Student: A tryptophan sits on a helix in the middle of this site, on a response regulator from Pseudomonas. The sequence may be just one domain of the protein, and its partner is an 80-residue minibinder.

Target: MSINEAIPPKLILYSQSPGLLLQYWASLNALGIYNVTPCAIWATLMQCPPSADRYDLLLYDHSGVDECLSDVLPRLAERRVARQIIVLTHIDPAPRHRLLAWAMDKGIALLDVANPPMDSKTLLGLLEKWGTGRQQSLSRSG

Starting binder: MSFREALKNFRRFILELIENGDEEGAEEAFEVFQKHYGEPFPPFDFSDYSNPEELKKEFSKYQDENEEEIEKRGEEQQRQ

In silico complex, binder last:
């Protein structure tokens, strides 16, 4: 599988801002990543897709959301929206570390937490980290 | 995978916004799209239509009529 890594990633982007979603969507397209679903409707995001159609990665923008991440993340994990989650929210380093540790303790596949707005360089770095994690996971099982 | 798949996702997104009653959001998203891929093409006026079903039909028609040129420009921008 990883030797023939031609399988494009399947991404979903969530934000309450349609304009911001399209900015991220366009940035991903410019990087050659086209299997990207923008979503601005929470009810649609909460629909549980069949396992074969499960997203590889959710970029979840928590900006302007009136609910705690500690309540949101378990619901995203329970609905199995994506195999891994990156959260975009304004957060200081110490709370960020606590959130990542908490998610690990709860079995939530939270890859990273980053501050918006996310520029193309930061987005590329997060995607590289995600891709490296997939490859290392396969190597460890061998 | 090609930019054509990206265009399918974009069309679905706009139609979902329209169906959910967020025509302002659909217009906002289309403006961002147009800045990246479609600036020389005719604009689409989301306010010209009397109901969501007509708007969805006309937006789909607009995309169908312009899809080949939009796809071509998106691929050209990717090379740069």
């Amino acid at each position: 599988m990883s030797i023939n890594e031609a399988i494009p990633p399947k991404l979903i982007l969530y934000s309450q801002s349609p304009g911001l979603l399209l900015q991220y969507w366009a940035s991903l397209n410019a990087l050659g990543i086209y299997n990207v679903t923008p979503c601005a409707i929470w009810a649609t995001l909460m629909q549980c897709p069949p396992s074969a159609d499960r997203y590889d990665l959710l970029l979840y923008d928590h900006s302007g959301v009136d609910e705690c991440l500690s309540d949101v993340l378990p619901r995203l994990a329970e609905r199995r929206v994506a195999r891994q989650i990156i959260v975009l929210t304004h957060i200081d380093p110490a709370p960020r570390h606590r959130l990542l540790a908490w998610a690990m303790d709860k079995g939530i596949a939270l890859l990273d937490v980053a501050n918006p707005p996310m520029d193309s360089k930061t987005l590329l770095g997060l995607l590289e980290k995600w891709g490296t994690g997939r490859q290392q996971s396969l190597s460890r099982s061998g | 995978m090609s930019f054509r798949e990206a265009l399918k996702n974009f069309r679905r997104f706009i139609l979902e916004l329209i169906e959910n009653g967020d025509e302002e959001g659909a217009e906002e998203a289309f403006e961002v799209f147009q800045k990246h891929y479609g600036e020389p093409f005719p604009p689409f006026d989301f306010s010209d239509y009397s109901n969501p079903e007509e708007l969805k039909k006309e937006f789909s028609k607009y995309q169908d009529e312009n899809e080949e040129e939009i796809e071509k420009r998106g691929e050209e921008q990717q090379r740069q």

What surrounds that tryptophan?

Tutor: The target's W25 shares its helix with P18, G19, L22, A26 and N29, and nearby Y34 leads into a strand. The binder covers this surface mainly with its first two helices. All the structures and binding effects we discuss are computed, not measured.

Student: The binder's F3, in helix 1, rests against target N29 and Y34. Is F3->Q predicted to compromise binding?

Tutor: Yes, severely, and no reliable bound arrangement emerges. Polar glutamine probably cannot replace the ring's nonpolar contact with Y34.

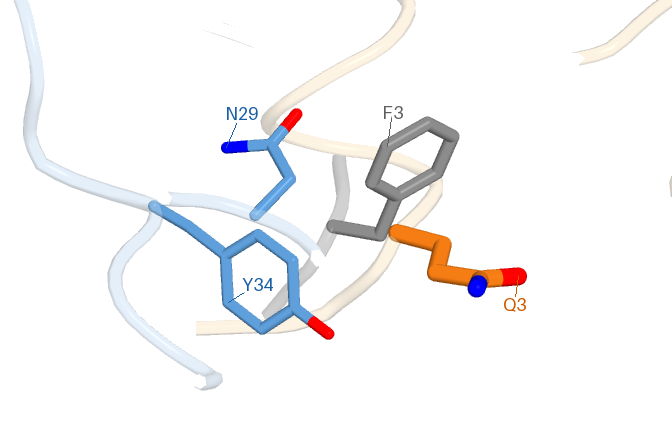
F3->Q beside target N29 and Y34, with the old side chain gray, the new one orange and target residues blue. These views use one predicted model apiece and draw its polar contacts as dashes; a bond that most other predictions lack is treated as absent in the text.

Student: In binder helix 3, Q78 touches target Y34 and hydrogen-bonds to it. Does predicted binding get worse or better with Q78->L?

Tutor: Better. Leucine gives up the hydrogen bond but lies against target N29, A30 and Y34, while binder F3 loses touch with N29. Broader nonpolar contact seems to be worth more here. This variant becomes the parent sequence, on which further mutations are made.

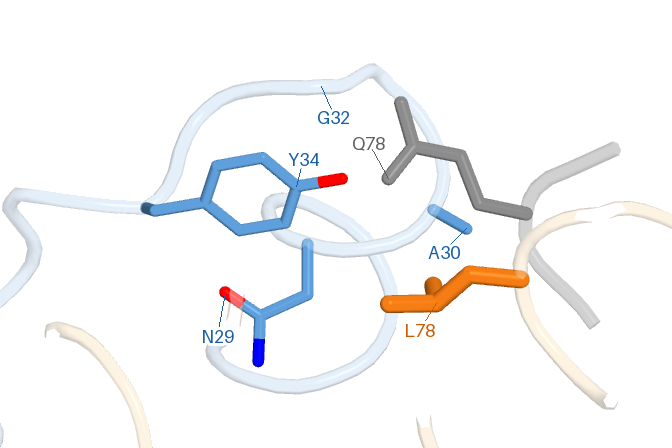
Q78->L with target N29, A30, G32 and Y34.

Student: The binder's H36, in helix 2, contacts target A26. Describe the change in predicted affinity from H36->W.

Tutor: It falls sharply, so the mutation is dropped. Tryptophan reaches target S27 as well as A26. Its bulk may fit poorly, though the contacts alone don't explain the loss.

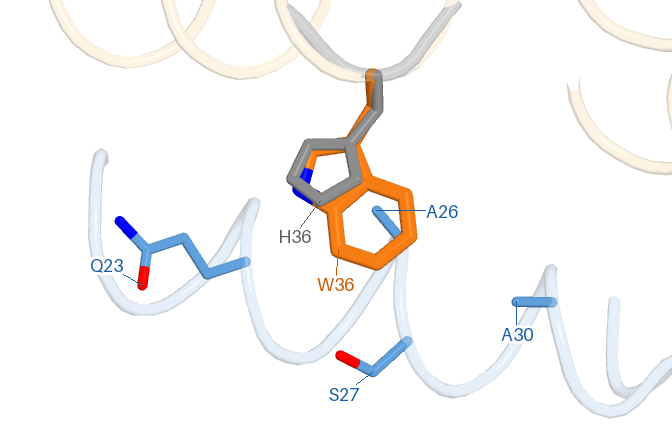
H36->W with target Q23, A26, S27 and A30.

Student: In binder helix 1, E5 grazes target Y34 and E16 grazes I41. Would E5->K/E16->Y bind weaker or stronger than the parent sequence?

Tutor: Much weaker, the predictions say, with no dependable placement on the target. The charge reversal, the added ring or both could be responsible.

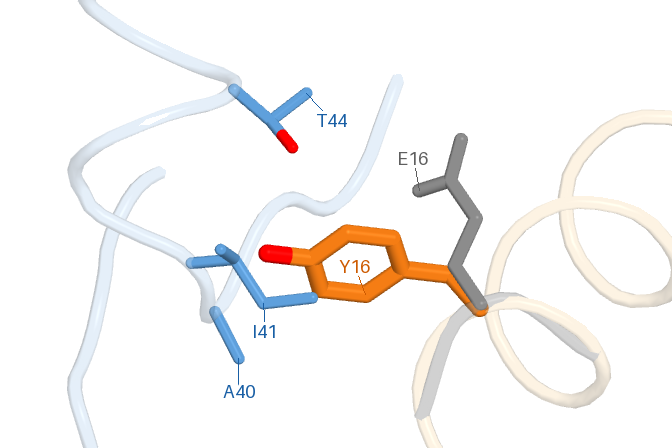
E16->Y near target A40, I41 and T44, with the variant laid onto the parent's pose.

Student: Binder V32, in helix 2, nestles against target G19, L22 and Q23. Is the computed effect of V32->Y on affinity positive, negative or null?

Tutor: Strongly negative, and the complex becomes uncertain. Valine suits a close approach between helices, where tyrosine probably has no room.

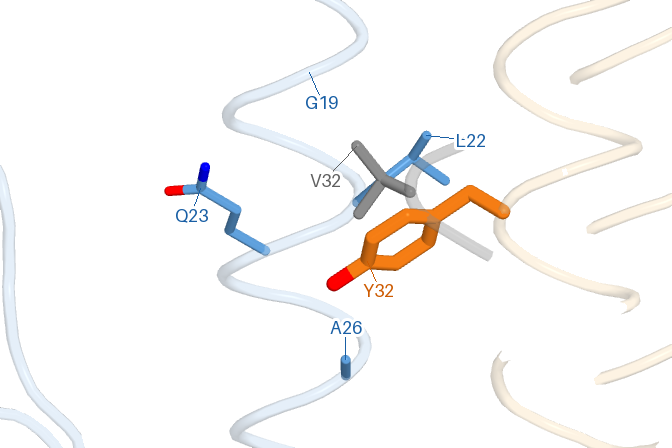
V32->Y with target G19, L22, Q23 and A26.

Student: One turn earlier, binder E28 lies over target G19. Does E28->Y compromise predicted binding?

Tutor: Yes, badly, leaving no trustworthy binding position. Glycine exposes the target's backbone, and a flexible glutamate may settle over it more easily than a rigid ring.

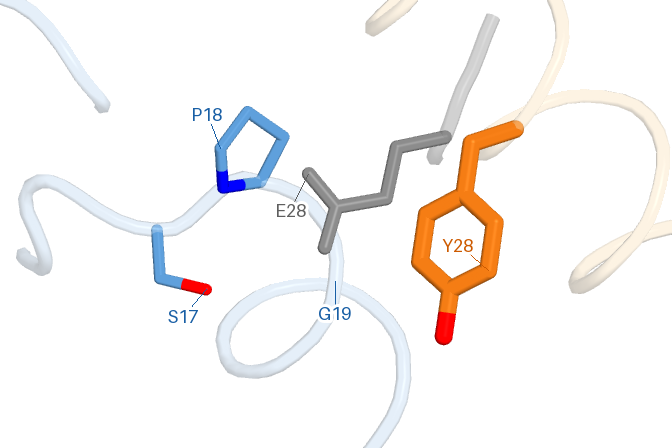
E28->Y with target S17, P18 and G19.

Student: In helix 1, binder A6 touches target W25 and Y34. Should we expect worse or better binding from A6->T?

Tutor: Far worse. Threonine keeps W25 and hydrogen-bonds to target N29, but loses Y34. Other contacts shift too: binder N9 trades target V36 for W25, and binder Y37 leaves W25. The branched side chain seems to unsettle a fit that alanine allows.

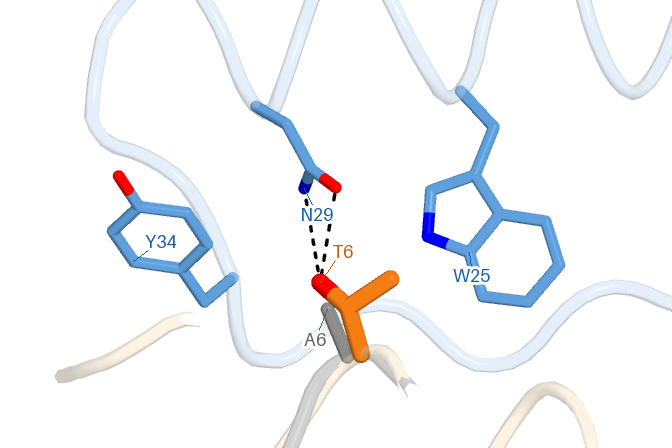
A6->T with target W25, N29 and Y34.

Student: The binder's F33, in helix 2, sits against target W25. How does predicted affinity change with F33->Y?

Tutor: It drops steeply, although tyrosine still meets W25. The added hydroxyl may be hard to accommodate in nonpolar surroundings.

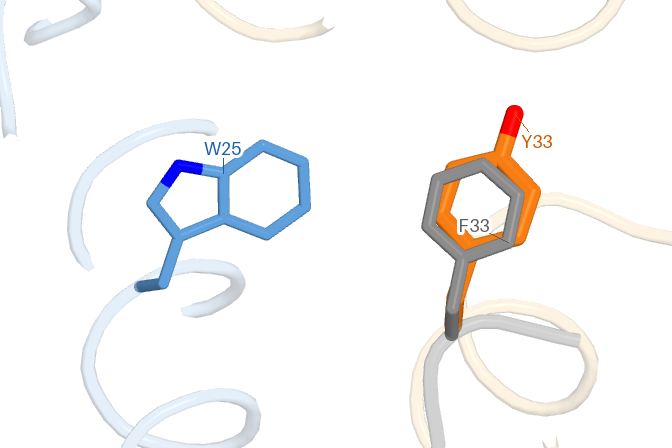
F33->Y beside target W25.

Student: Binder N9, in helix 1, touches target V36 and hydrogen-bonds to its backbone. Would N9->G be weaker or stronger?

Tutor: Neither; predicted binding is roughly equal. Glycine makes no lasting target contact, while binder H36 picks up target Q23. The hydrogen bond appears dispensable, but the parent sequence stays.

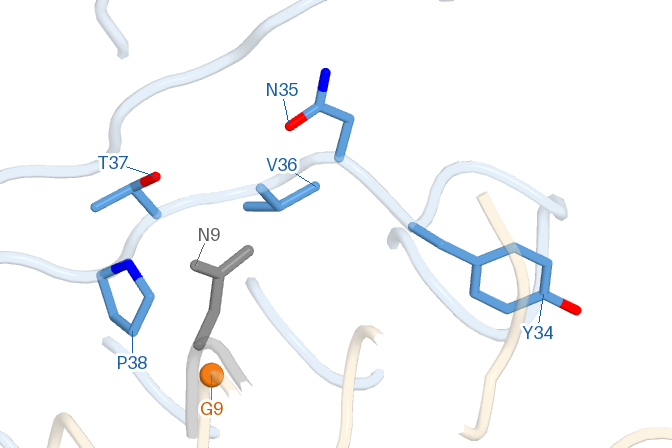
N9->G beside target Y34 through P38.

Student: In helix 2, the binder's G25 just brushes target P18, and its E28 covers G19. Is the predicted effect of G25->M/E28->H positive, negative or null?

Tutor: Heavily negative, with no convincing complex. Crowding at the start of the target helix is plausible, but neither mutation is tested alone.

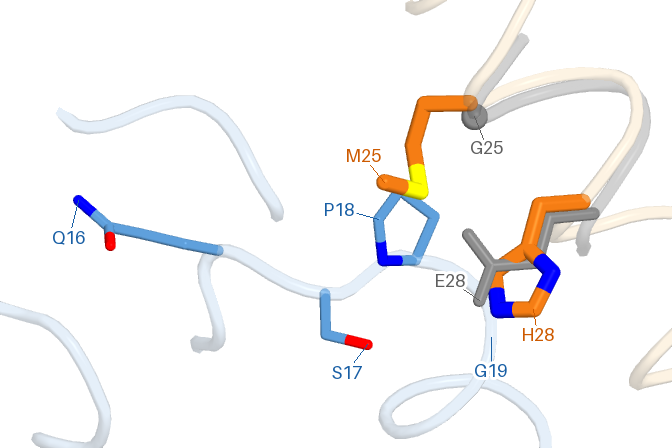
G25->M/E28->H near target Q16 through G19, with the variant laid onto the parent's pose.

Student: Back to binder F33, against target W25. Is F33->M expected to compromise binding?

Tutor: Yes, greatly. Methionine only skims W25, binder Y37 loses target A26, and binder L78 loses N29. A flexible chain probably gives less support than a flat ring.

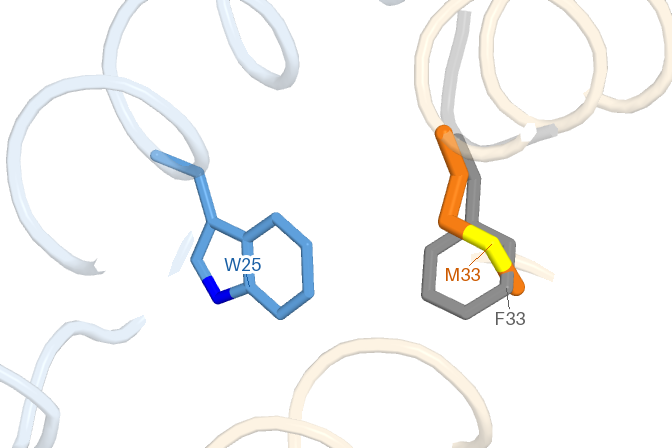
F33->M beside target W25.

Student: Binder E5 has only glancing contact with target Y34, and K57, in helix 3, has no sustained target contact. Is binding modelled as worse or better with E5->L/K57->R?

Tutor: Better. Leucine settles against target Y34 and N35, while arginine makes no lasting contact. Extra nonpolar cover on Y34 is a plausible reason, though the mutations aren't separated. Both join L78 in the new parent sequence.

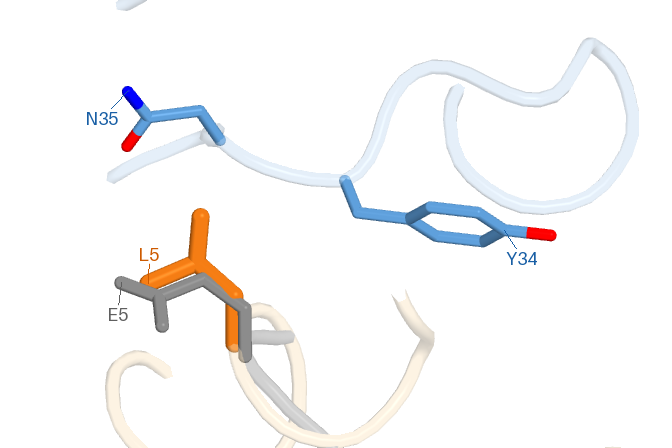
E5->L with target Y34 and N35.

Student: Again at binder F33, next to target W25, describe what F33->L does to predicted affinity.

Tutor: It falls a long way, even though leucine keeps the W25 contact. With tyrosine and methionine also faring poorly, the position seems to need phenylalanine's particular flat, nonpolar shape.

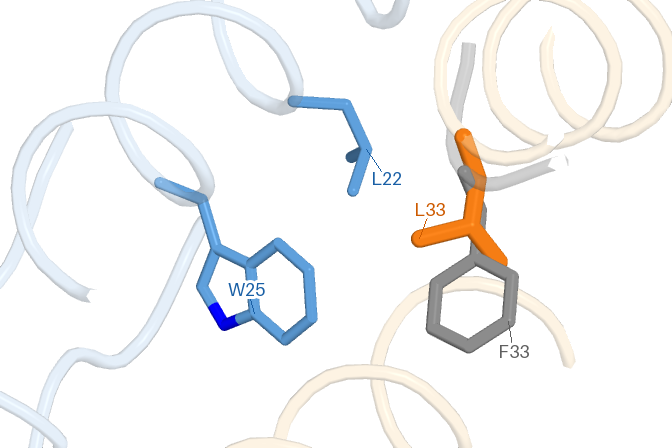
F33->L with target L22 and W25.

Student: Binder N9 still hydrogen-bonds to the backbone of target V36. Would N9->H be predicted to bind weaker or stronger?

Tutor: About equally. Histidine hydrogen-bonds to target N35 and T37 instead, and touches N35 and V36. Such bonds may merely replace ones to water, which fits glycine's neutral result. The parent sequence keeps N9.

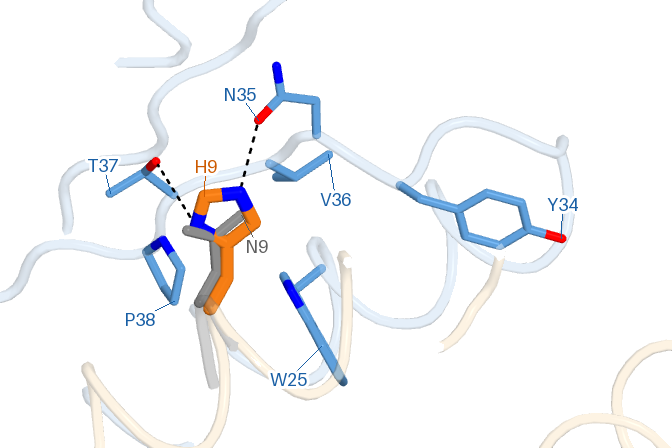
N9->H with target W25 and Y34 through P38.

Student: Binder F13, in helix 1, lies among target P18, L21, L22, P38, C39 and A40, while binder L78 covers N29, A30 and Y34. Is F13->Q/L78->H positive, negative or null for computed affinity?

Tutor: Deeply negative, and the binder finds no credible placement. Both mutations put polar groups on largely nonpolar surfaces. Emptying the F13 pocket looks costly, but the blame can't be divided.

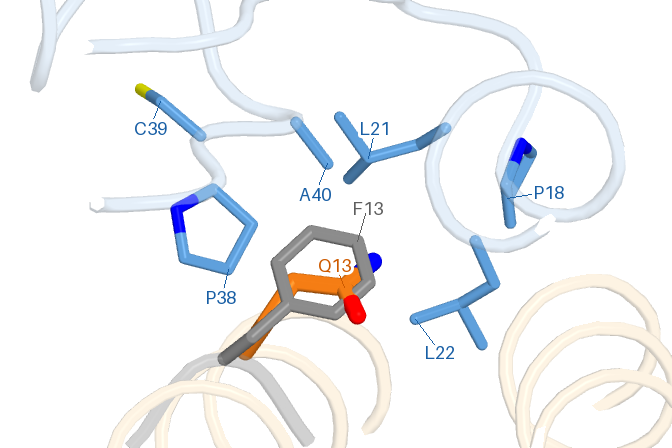
F13->Q with target P18, L21, L22, P38, C39 and A40.

Student: Binder S2, in the opening loop, grazes target Y34, and N9 contacts V36. Does S2->G/N9->H compromise predicted binding?

Tutor: No, it about matches the parent sequence, which stays. Glycine still grazes Y34, and histidine touches V36 and hydrogen-bonds to N35. Binder M1 loses target P8 and Y34, suggesting the chain's tip contributes little.

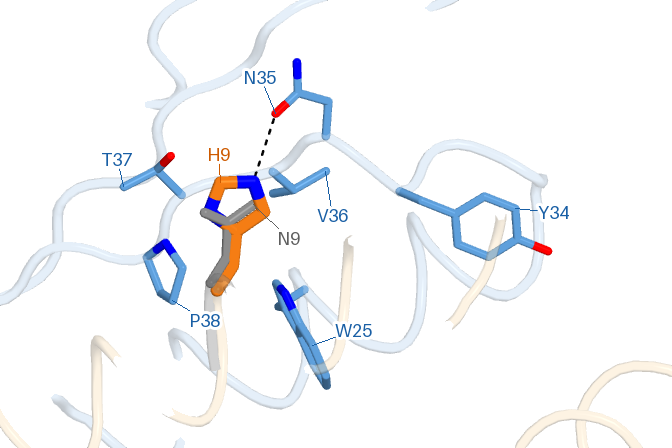
N9->H from the S2->G/N9->H variant, with target W25 and Y34 through P38.

Student: Binder E16 brushes target I41 and T44, and N9 meets V36. Does modelled binding get worse or better with N9->H/E16->D?

Tutor: Most likely neither, so the pair isn't kept. Histidine lies along target N35 to T37, hydrogen-bonding to both, and aspartate only skims I41. Shortening a peripheral side chain while keeping its charge probably disturbs little.

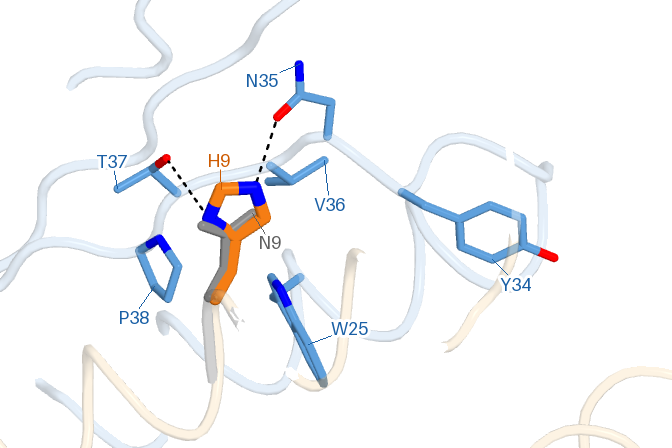
N9->H from the N9->H/E16->D variant, with target W25 and Y34 through P38.

Student: Binder Y37, in helix 2, leans on target W25 and A26 and hydrogen-bonds to N29. What happens to predicted affinity with Y37->K?

Tutor: It falls markedly. Lysine still touches W25 and bonds to N29, but loses A26. The ring's broad surface probably matters, and a charge may be unwelcome here.

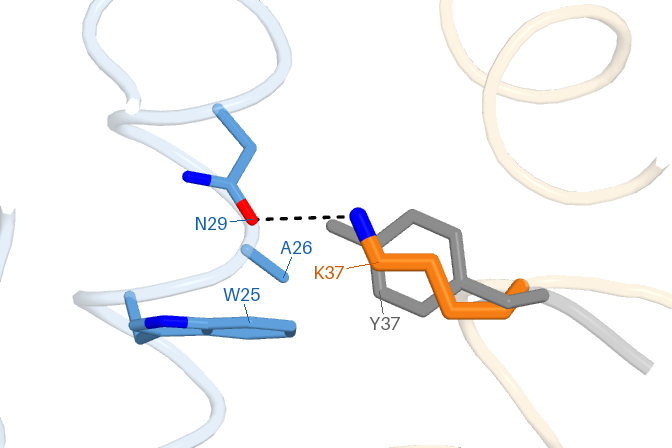
Y37->K with target W25, A26 and N29.

Student: The binder's A29, in helix 2, tucks against target P18 and L22. Would A29->P bind weaker or stronger?

Tutor: Much weaker, by prediction. Proline touches the same residues, so the contacts don't explain it. Lacking a backbone NH, it may distort the binder helix.

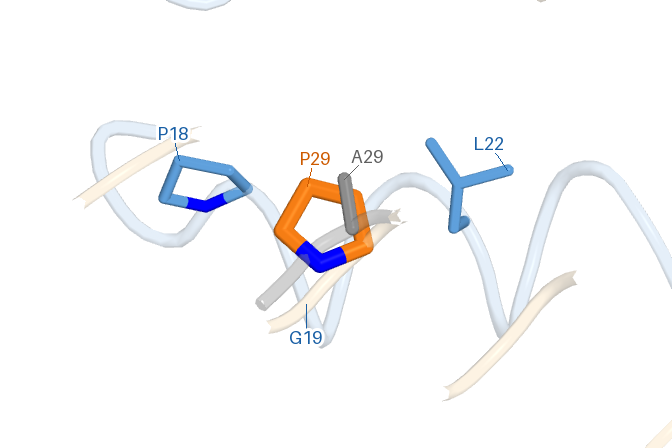
A29->P with target P18, G19 and L22.

Student: Which design comes out best overall?

Tutor: The one carrying E5->L/K57->R/Q78->L. It is predicted to bind far better than the start, with a confidently modelled interface.

Final binder: MSFRLALKNFRRFILELIENGDEEGAEEAFEVFQKHYGEPFPPFDFSDYSNPEELKREFSKYQDENEEEIEKRGEEQLRQ

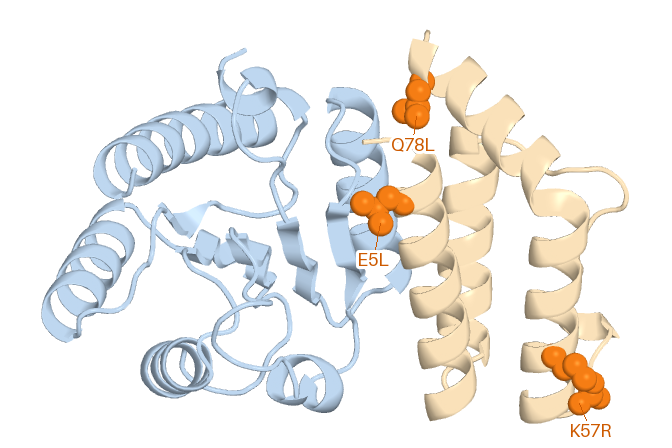
The final complex, with the target pale blue, the binder pale orange and side chains that differ from the start as orange spheres.

Student: So what does this target want from a binder?

Tutor: The predictions favor aromatic rings around target W25: binder F33, Y37 and F10, though F10 is never varied. Binder F13 fills the neighboring nonpolar pocket, with support only from its contacts and a paired mutation. Around target Y34, they favor nonpolar cover from F3, L78 and probably L5.

Where the binder comes close, they favor compact residues: A6, A29 and V32. Position 9 tolerates asparagine, glycine or histidine, and extra hydrogen bonds there bring no predicted gain. The changes to avoid are large rings at binder positions 28, 32 and 36, proline at 29, and polar or differently shaped replacements for the interface aromatics.